# Variants of an antibody Fv designed against mouse Stard4

The target was mouse StAR-related lipid transfer protein 4 (Stard4).

Target sequence (residues unprefixed): ASISTKLQNTLIQYHSIKEDEWRVAKKVKDVTVWRKPSEEFNGYLYKAQGVMDDVVNNVIDHIRPGPWRLDWDRLMTSLDVLEHFEENCCVMRYTTAGQLLNIISPREFVDFSYTVGYEEGLLSCGVSVEWSETRPEFVRGYNHPCGWFCVPLKDSPSQSLLTGYIQTDLRGMIPQSAVDTAMASTLANFYSDLRKGLR

Starting Fv (heavy chain H:, light chain L:, each numbered sequentially): VH: QVQLQESGPGLVKPSQTLSLTCTVSGYSISSGYYWGWIRQHPGKGLEWIGSIYHSGNTTYNPSLKSLVTISADTSKNQFSLKLSSVTAADTAVYYCAREVDEYPIEGYMDVWGQGTTVTVSS VL: DIQMTQSPSSVSASVGDRVTITCRASQGILSYLAWYQQKPGKAPEPLIYAASTLQSGVPSRFSGSGSGTDFTLTISSLQPEDFATYYCQQSMSTPYTFGQGTKLEIK

The predicted pose of the binder on its target:
């Protein structure tokens, strides 16, 4: 309960960061990705924004832990719910594919996930938690507070505006330029892959 | 093996519409990737014109956006370029290409056609 | 638009030499940079993507480095078949833009 409230408040704070603090990191395919230095770790907090051609509930249902995530997300290779607390929160473990010819080897994450109302839409947010079980085929990464805001588009009720905040410590020994490029591309591709998956 | 081949007239008069077609073999354009047009002016560098996803979503170079149309015909496994109101400045070799759309190696052209020379002259 | 500037415009070198070509972006582009080789009368062919990753089938004498605004293509031991014009291309933002090219002459 207190973890979920703290997480939600952190994401709302990120959503209030002024426009001039952000620097563009990628702008393609009707998605803009920005970044700024993270206050949580030696790395970047990324922001992404783009319009989705679907209603809020369906967009978020494809993002939050659930049966559809693996159908569309080319980066995610597995997803297991480890603990249920309530309908809108859980602990999940997921894995990601290798990237850049395995310069970034496969990762796993163990995250607390929480979905809640936000204005006329939804916020689905998360943060990594301690989990003692490790697997040698994966590097354990860490997601600092992150999440997706999704609200209806005012003049287009069949569309929604999706805004994400992501700050991931991939761990391991990866050149920083490869990390930075992979993070911005991952966010841009998230939108294009989700759009293809929502049909 | 993926191959791209441009076709269309090599000579176009000023103010007319340049129309080119790229035929793709060895890969279905409806299976993914973006499909793009690039031109190379005599003695100058390369200029990206635009790209299309098979569903019809396009992105154009803003310098050409009011003059250019890119379209796809998945039943023929082709995509096309139309450039209206051409001038001598549009004389170039025109290439079609496949734009990579895979993590994280997107936005570069991994397969190119042979190129077709288009001359704009009275 | 992001401007890409290559230097030198041309270079002459002997077989076996180490050759370095630079590309500068007008603003930071992270590692969203590709290199192409174009032989006379032919289409460009990809060499390197993501600034430093070799395209499959490209000889190991080619390498790329850099991030941000300054990028380098290096040929460690020049071969006769490396006679070509080389182009860099950014993919951080549309429109995608190319450098003006560097012509490499063997001699």
């Amino acid at each position: 309960a207190s973890i979920s409230t703290k997480l939600q408040n952190t994401l709302i704070q990120y959503h209030s960061i002024k426009e001039d603090e952000w620097r563009v990191a990628k702008k393609v395919k009707d998605v803009t990705v920005w970044r700024k230095p993270s206050e949580e770790f030696n790395g970047y907090l990324y922001k992404a924004q783009g319009v989705m051609d679907d209603v809020v509930n369906n967009v978020i249902d494809h993002i939050r832990p659930g049966p559809w995530r693996l159908d569309w997300d080319r980066l995610m290779t597995s997803l297991d719910v480890l603990e249920h607390f309530e309908e809108n929160c859980c602990v999940m473990r997921y894995t990601t594919a290798g990237q850049l010819l395995n310069i970034i080897s496969p990762r796993e994450f163990v995250d607390f996930s929480y979905t809640v109302g936000y204005e006329e839409g939804l916020l689905s947010c998360g943060v990594s938690v301690e989990w003692s079980e490790t697997r040698p085929e994966f590097v354990r990464g860490y997601n600092h507070p992150c999440g997706w805001f999704c609200v209806p588009l005012k003049d287009s009720p069949s569309q929604s505006l999706l805004t994400g905040y992501i700050q991931t410590d991939l761990r391991g020994m990866i050149p920083q330029s490869a990390v930075d490029t992979a993070m911005a591309s991952t966010l841009a591709n998230f939108y294009s892959d989700l759009r293809k998956g929502l049909r | 093996q993926v191959q791209l081949q441009e076709s269309g007239p090599g000579l176009v008069k000023p103010s007319q519409t340049l129309s080119l077609t790229c035929t793709v073999s060895g890969y279905s354009i409806s299976s993914g990737y973006y499909w793009g047009w690039i031109r190379q002016h005599p003695g100058k560098g390369l200029e990206w014109i635009g790209s299309i996803y098979h569903s019809g979503n396009t992105t154009y170079n803003p310098s050409l956006k009011s003059l250019v149309t890119i379209s796809a015909d998945t039943s023929k496994n082709q995509f096309s370029l139309k450039l209206s109101s051409v001038t001598a400045a549009d004389t170039a070799v025109y290439y079609c290409a496949r734009e990579v759309d895979e993590y994280p190696i997107e936005g570069y052209m991994d397969v190119w056609g042979q190129g077709t020379t288009v001359t704009v002259s009275s | 638009d992001i401007q890409m500037t290559q230097s030198p415009s041309s270079v002459s070198a002997s077989v076996g030499d180490r050759v370095t070509i630079t590309c500068r972006a007008s603003q930071g582009i992270l590692s969203y940079l590709a290199w192409y080789q174009q032989k006379p009368g032919k289409a460009p062919e990809p060499l390197i993507y993501a600034a430093s990753t070799l395209q499959s089938g490209v000889p190991s004498r080619f390498s790329g480095s850099g991030s941000g605004t300054d990028f380098t293509l290096t040929i460690s031991s020049l071969q006769p078949e490396d006679f070509a014009t080389y182009y860099c291309q950014q993919s951080m933002s549309t429109p995608y833009t190319f450098g003006q090219g560097t012509k490499l002459e063997i001699k």

All structures and effects on binding described here were computed, not measured.

1. The first candidate carried H:E99->D in CDR-H3, shortening a glutamate that formed a salt bridge with K29. It was predicted to impair binding severely relative to the starting design, which served as the reference. No reliable binding pose emerged. Aspartate is one methylene shorter, so it may have fallen short of a lysine on which this version of the interface depended.

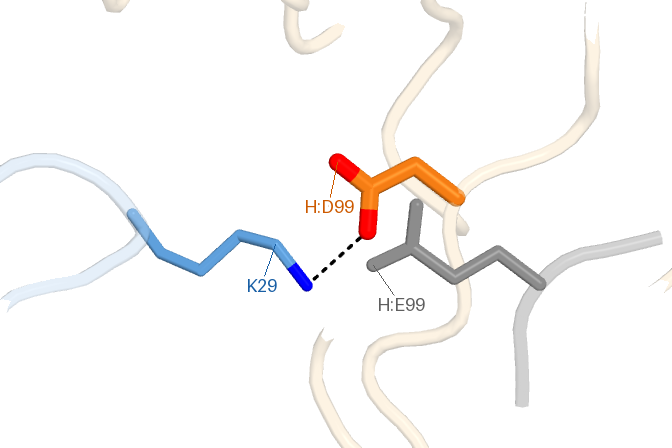
H:E99->D beside K29, with the old side chain in gray, the new one in orange and the target residue in blue. Throughout, dashed lines are the polar contacts of just the one model drawn; the description keeps to bonds found in a majority of the models.

2. H:E106->K reversed the charge of a CDR-H3 residue that lay against K26, formed a salt bridge with it, and hydrogen-bonded to S185 and N189. This candidate came out far behind in the prediction. Its placement was uncertain, but a lysine facing K26 would plausibly turn attraction into repulsion.

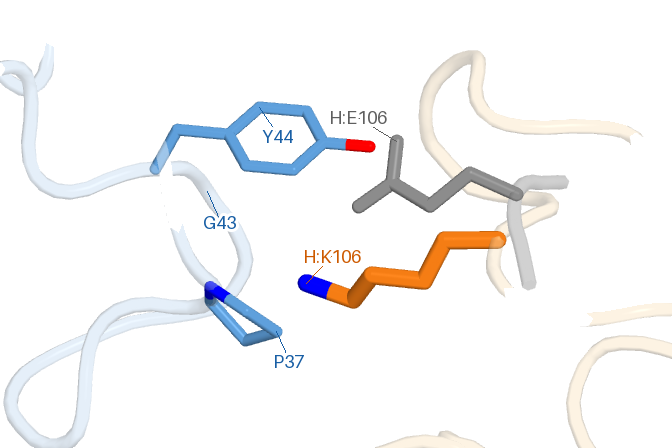
H:E106->K with P37, G43 and Y44, the earlier binder overlaid on the new pose.

3. In CDR-H1, H:Y34->W enlarged a ring that rested against K29. The candidate underperformed badly in silico and could not be positioned with confidence. The bulkier indole may not have fitted beside the lysine.

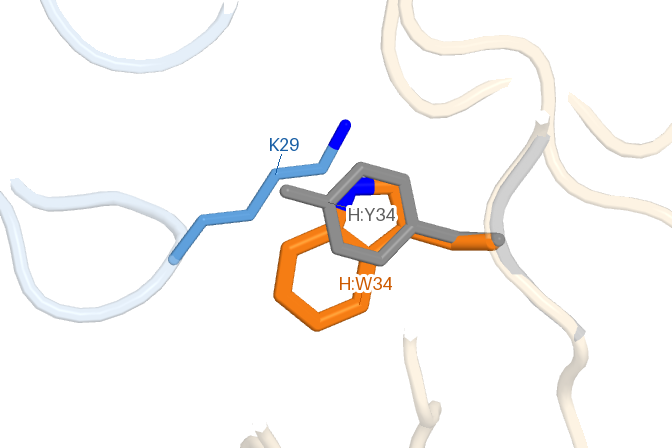
H:Y34->W shown with K29.

4. H:E102->W put a large aromatic group in place of a CDR-H3 glutamate that only grazed R74. The change was predicted to impair binding greatly, leaving the starting design as the reference. There was no dependable pose, and so slight an original contact does not explain the loss.

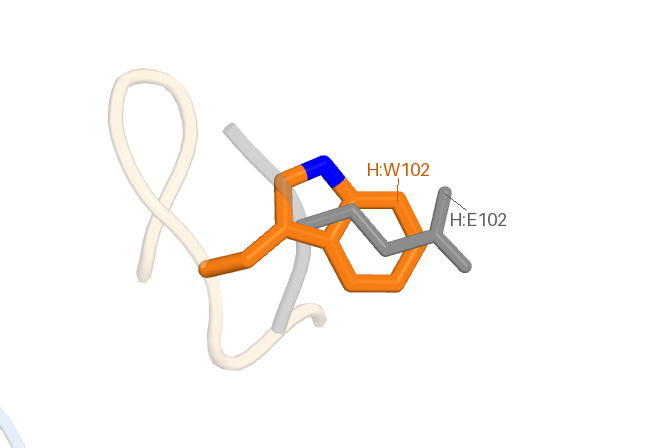
H:E102->W, the earlier binder overlaid on the new pose, with no target residue near enough to draw.

5. H:P104->E replaced a CDR-H3 proline that leaned on L100. This candidate came out ahead in the prediction and became the reference. The glutamate kept the L100 contact, reached Q99, T181 and A182, and made hydrogen bonds to Q99 and, through its backbone, to S185. Elsewhere, H:Y103 bonded to D193, L:T94 bonded to the K29 backbone and H:Y34 met K196, although L:Y32 lost its A184 contact and a bond to S185. Removing the proline ring frees a backbone amide and relaxes the loop, which may have mattered as much as the longer, polar side chain.

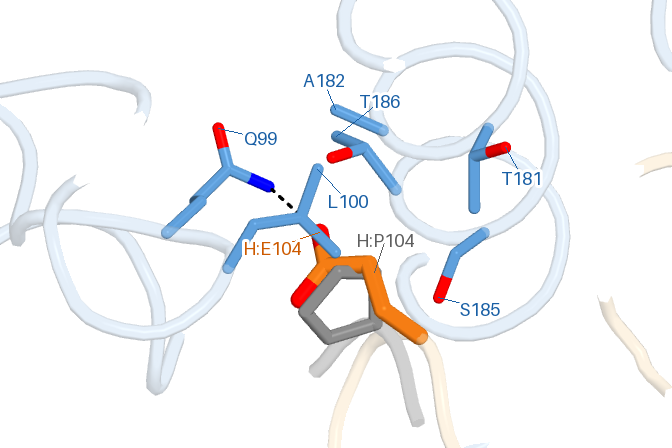
H:P104->E among Q99, L100, T181, A182, S185 and T186.

6. L:Y32->S removed a CDR-L1 ring that touched K26, T181 and S185 and hydrogen-bonded to the backbone of the latter two. In silico, the candidate underperformed the new reference by a wide margin. No trustworthy pose was found. Serine retains a hydroxyl but probably could neither reach the target helix nor fill the space left by the ring.

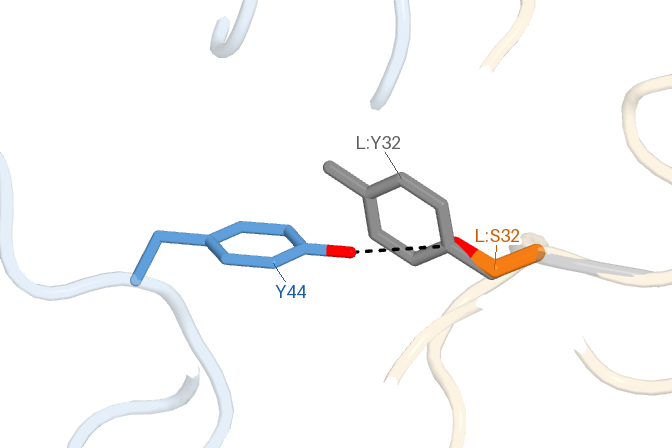
L:Y32->S with Y44, the earlier binder overlaid on the new pose.

7. H:T59->I/H:E106->Q altered a CDR-H2 threonine that touched K29, together with the glutamate that paired with K26 and bonded to S185. The pair was predicted to impair binding sharply, and the binder's position was unresolved. Loss of the negative charge would fit the result of candidate 2, but the isoleucine was not tested alone and may have contributed.

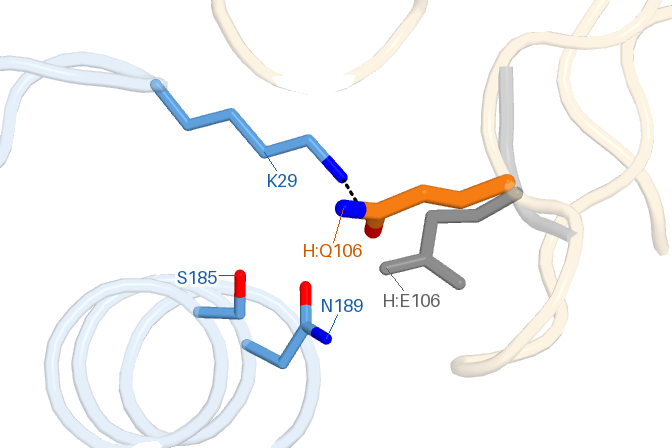
H:E106->Q with K29, S185 and N189, the earlier binder overlaid on the new pose.

8. H:Y34->H/H:E104->H introduced two histidines. The tyrosine had contacted K29 and K196, while the glutamate had touched Q99, L100, T181 and A182 and bonded to Q99 and S185. The prediction put this candidate far behind, with no reliable pose. A smaller ring between the lysines or the loss of an acid near a basic surface could have been responsible; the two effects could not be separated.

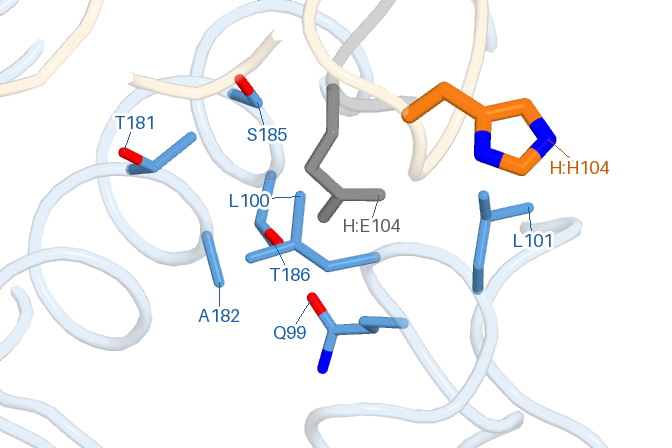
H:E104->H among Q99, L100, L101, T181, A182, S185 and T186.

9. H:T59->Y/L:L30->Y placed tyrosines where the threonine met K29 and a CDR-L1 leucine met D180. The candidate outperformed the reference in silico, and both changes were carried forward. H:Y59 lay against K29 and D30 and hydrogen-bonded to R195. L:Y30 covered D180, T181 and A184 and bonded to the A25 backbone. Each tyrosine thus linked two segments of the target, which may have outweighed some lost contacts at H:E104 and H:E106 and the approach of H:D101 to the like-charged D193. Neither change could be credited individually.

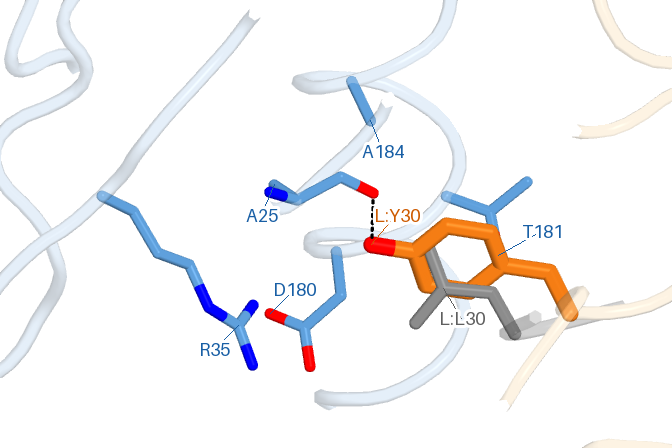
L:L30->Y with A25, R35, D180, T181 and A184.

10. In CDR-L3, L:M92->F replaced a methionine that lay along K26 and made a backbone hydrogen bond to it. This candidate came out behind in the prediction and was set aside. Phenylalanine still touched K26 but lost the bond and reached no new partner. Hydrogen bonds also shifted around CDR-H3, where H:Y103 let go of D193. The rigid ring may have disturbed the fit without adding enough contact to compensate.

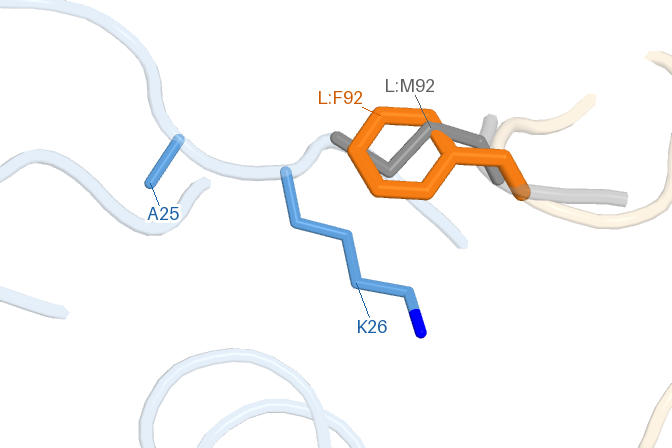
L:M92->F beside A25 and K26.

11. L:M92->W exchanged the same methionine, with its hold on K26, for tryptophan. It was predicted to improve binding, and the candidate became the reference. Tryptophan kept the K26 contact, hydrogen-bonded to the A25 backbone and extended to T181 and A184, taking over the latter from L:Y30. H:E104 traded its bonds to Q99 and S185 for one to the L100 backbone, but it had also done so in candidate 10. The advantage therefore probably came from the indole, which offers greater reach than a phenyl ring as well as a hydrogen-bond donor.

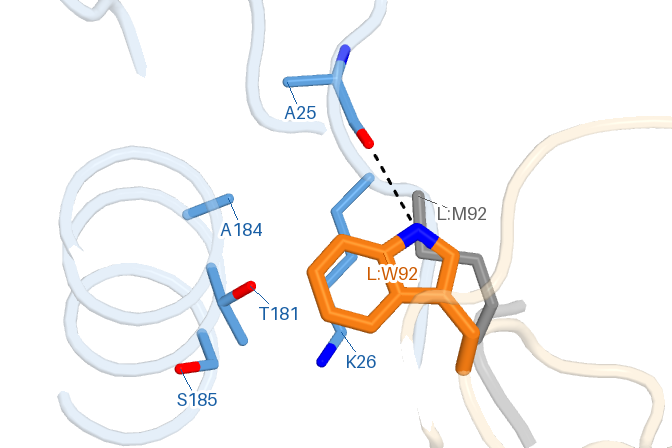
L:M92->W with A25, K26, T181, A184 and S185.

12. H:Y53->W enlarged a CDR-H2 ring that rested on K196. The candidate came out about level in the prediction, so the reference stood. Tryptophan touched the same lysine, suggesting that either ring could serve. Elsewhere, L:Y32 gained a bond to S185, while H:N57 lost contact with R195 and H:Y103 with L75 and D193.

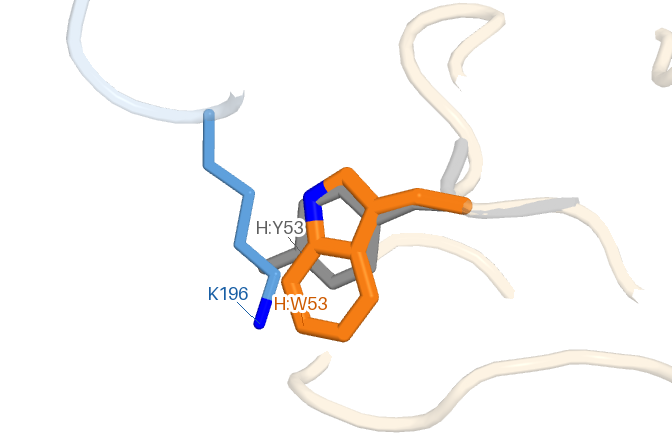
H:Y53->W beside K196.

13. H:E99->D was now made in the current reference, where the glutamate still formed its salt bridge with K29. Predicted binding was essentially unchanged, and the glutamate was retained. Aspartate made no consistent target contact, and the L:Y96 bond to K29 and the H:N57 contact with R195 also disappeared. The contrast with candidate 1 suggests that the contacts acquired in between had made the salt bridge dispensable.

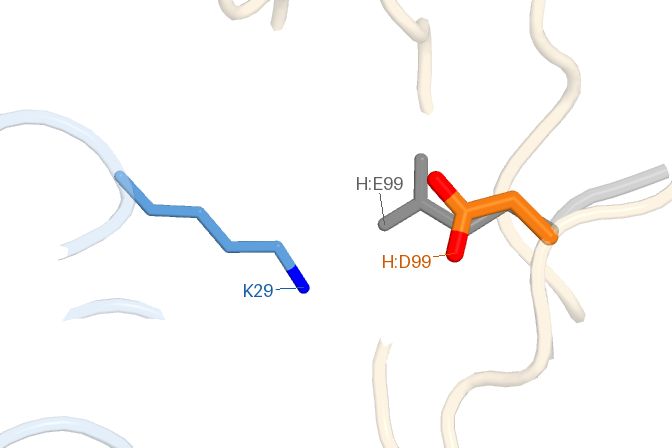
H:E99->D shown with K29.

14. L:Y32->W replaced a tyrosine that by now only brushed K26, T181 and S185. The candidate performed on a par with the reference in silico and was not adopted. The new ring settled against T181 and S185, while L:W92 lost T181 but gained contact with S185 and a backbone bond to K26. The two tryptophans seem largely to have shared out the same surface.

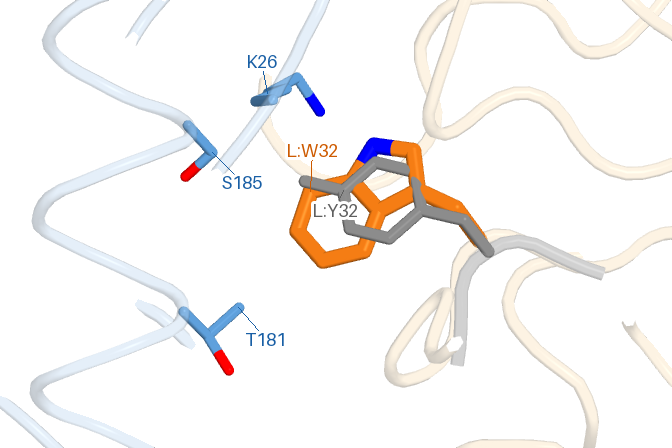
L:Y32->W with K26, T181 and S185.

The best design overall was candidate 11, carrying H:T59->Y/H:P104->E/L:L30->Y/L:M92->W. It came out far ahead of the start in the prediction, with a confidently modelled interface.

Final Fv: VH: QVQLQESGPGLVKPSQTLSLTCTVSGYSISSGYYWGWIRQHPGKGLEWIGSIYHSGNTYYNPSLKSLVTISADTSKNQFSLKLSSVTAADTAVYYCAREVDEYEIEGYMDVWGQGTTVTVSS VL: DIQMTQSPSSVSASVGDRVTITCRASQGIYSYLAWYQQKPGKAPEPLIYAASTLQSGVPSRFSGSGSGTDFTLTISSLQPEDFATYYCQQSWSTPYTFGQGTKLEIK

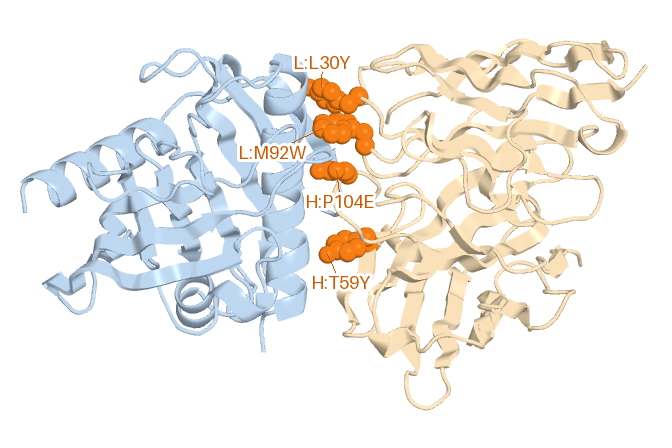
The final complex, with Stard4 in pale blue, the Fv in pale orange and side chains that differ from the start as orange spheres.

Against this lysine- and arginine-rich face of Stard4, the predictions favor an acidic CDR-H3 surrounded by aromatic residues. H:D101 paired with R74 and K196, H:E99 paired with K29, and H:E106 bonded to N189. At H:104, glutamate was preferred to proline.

The favored rings often combined broad contact with a hydrogen bond: L:W92 between A25, K26 and the helix at T181 and A184, H:Y59 between K29 and R195, and H:Y103 by L75 and D193. L:Y30 covered D180 and T181, H:Y34 lay against K29 and K196, and L:T94 held K27 backbone to backbone. Either tyrosine or tryptophan served at H:53 and L:32.

The predictions argue against lysine at H:106, tryptophan at H:34 or H:102, serine at L:32 and phenylalanine at L:92, as well as the pairs H:T59->I/H:E106->Q and H:Y34->H/H:E104->H. Shortening H:E99 was tolerated only once the rest of the modelled interface had been strengthened.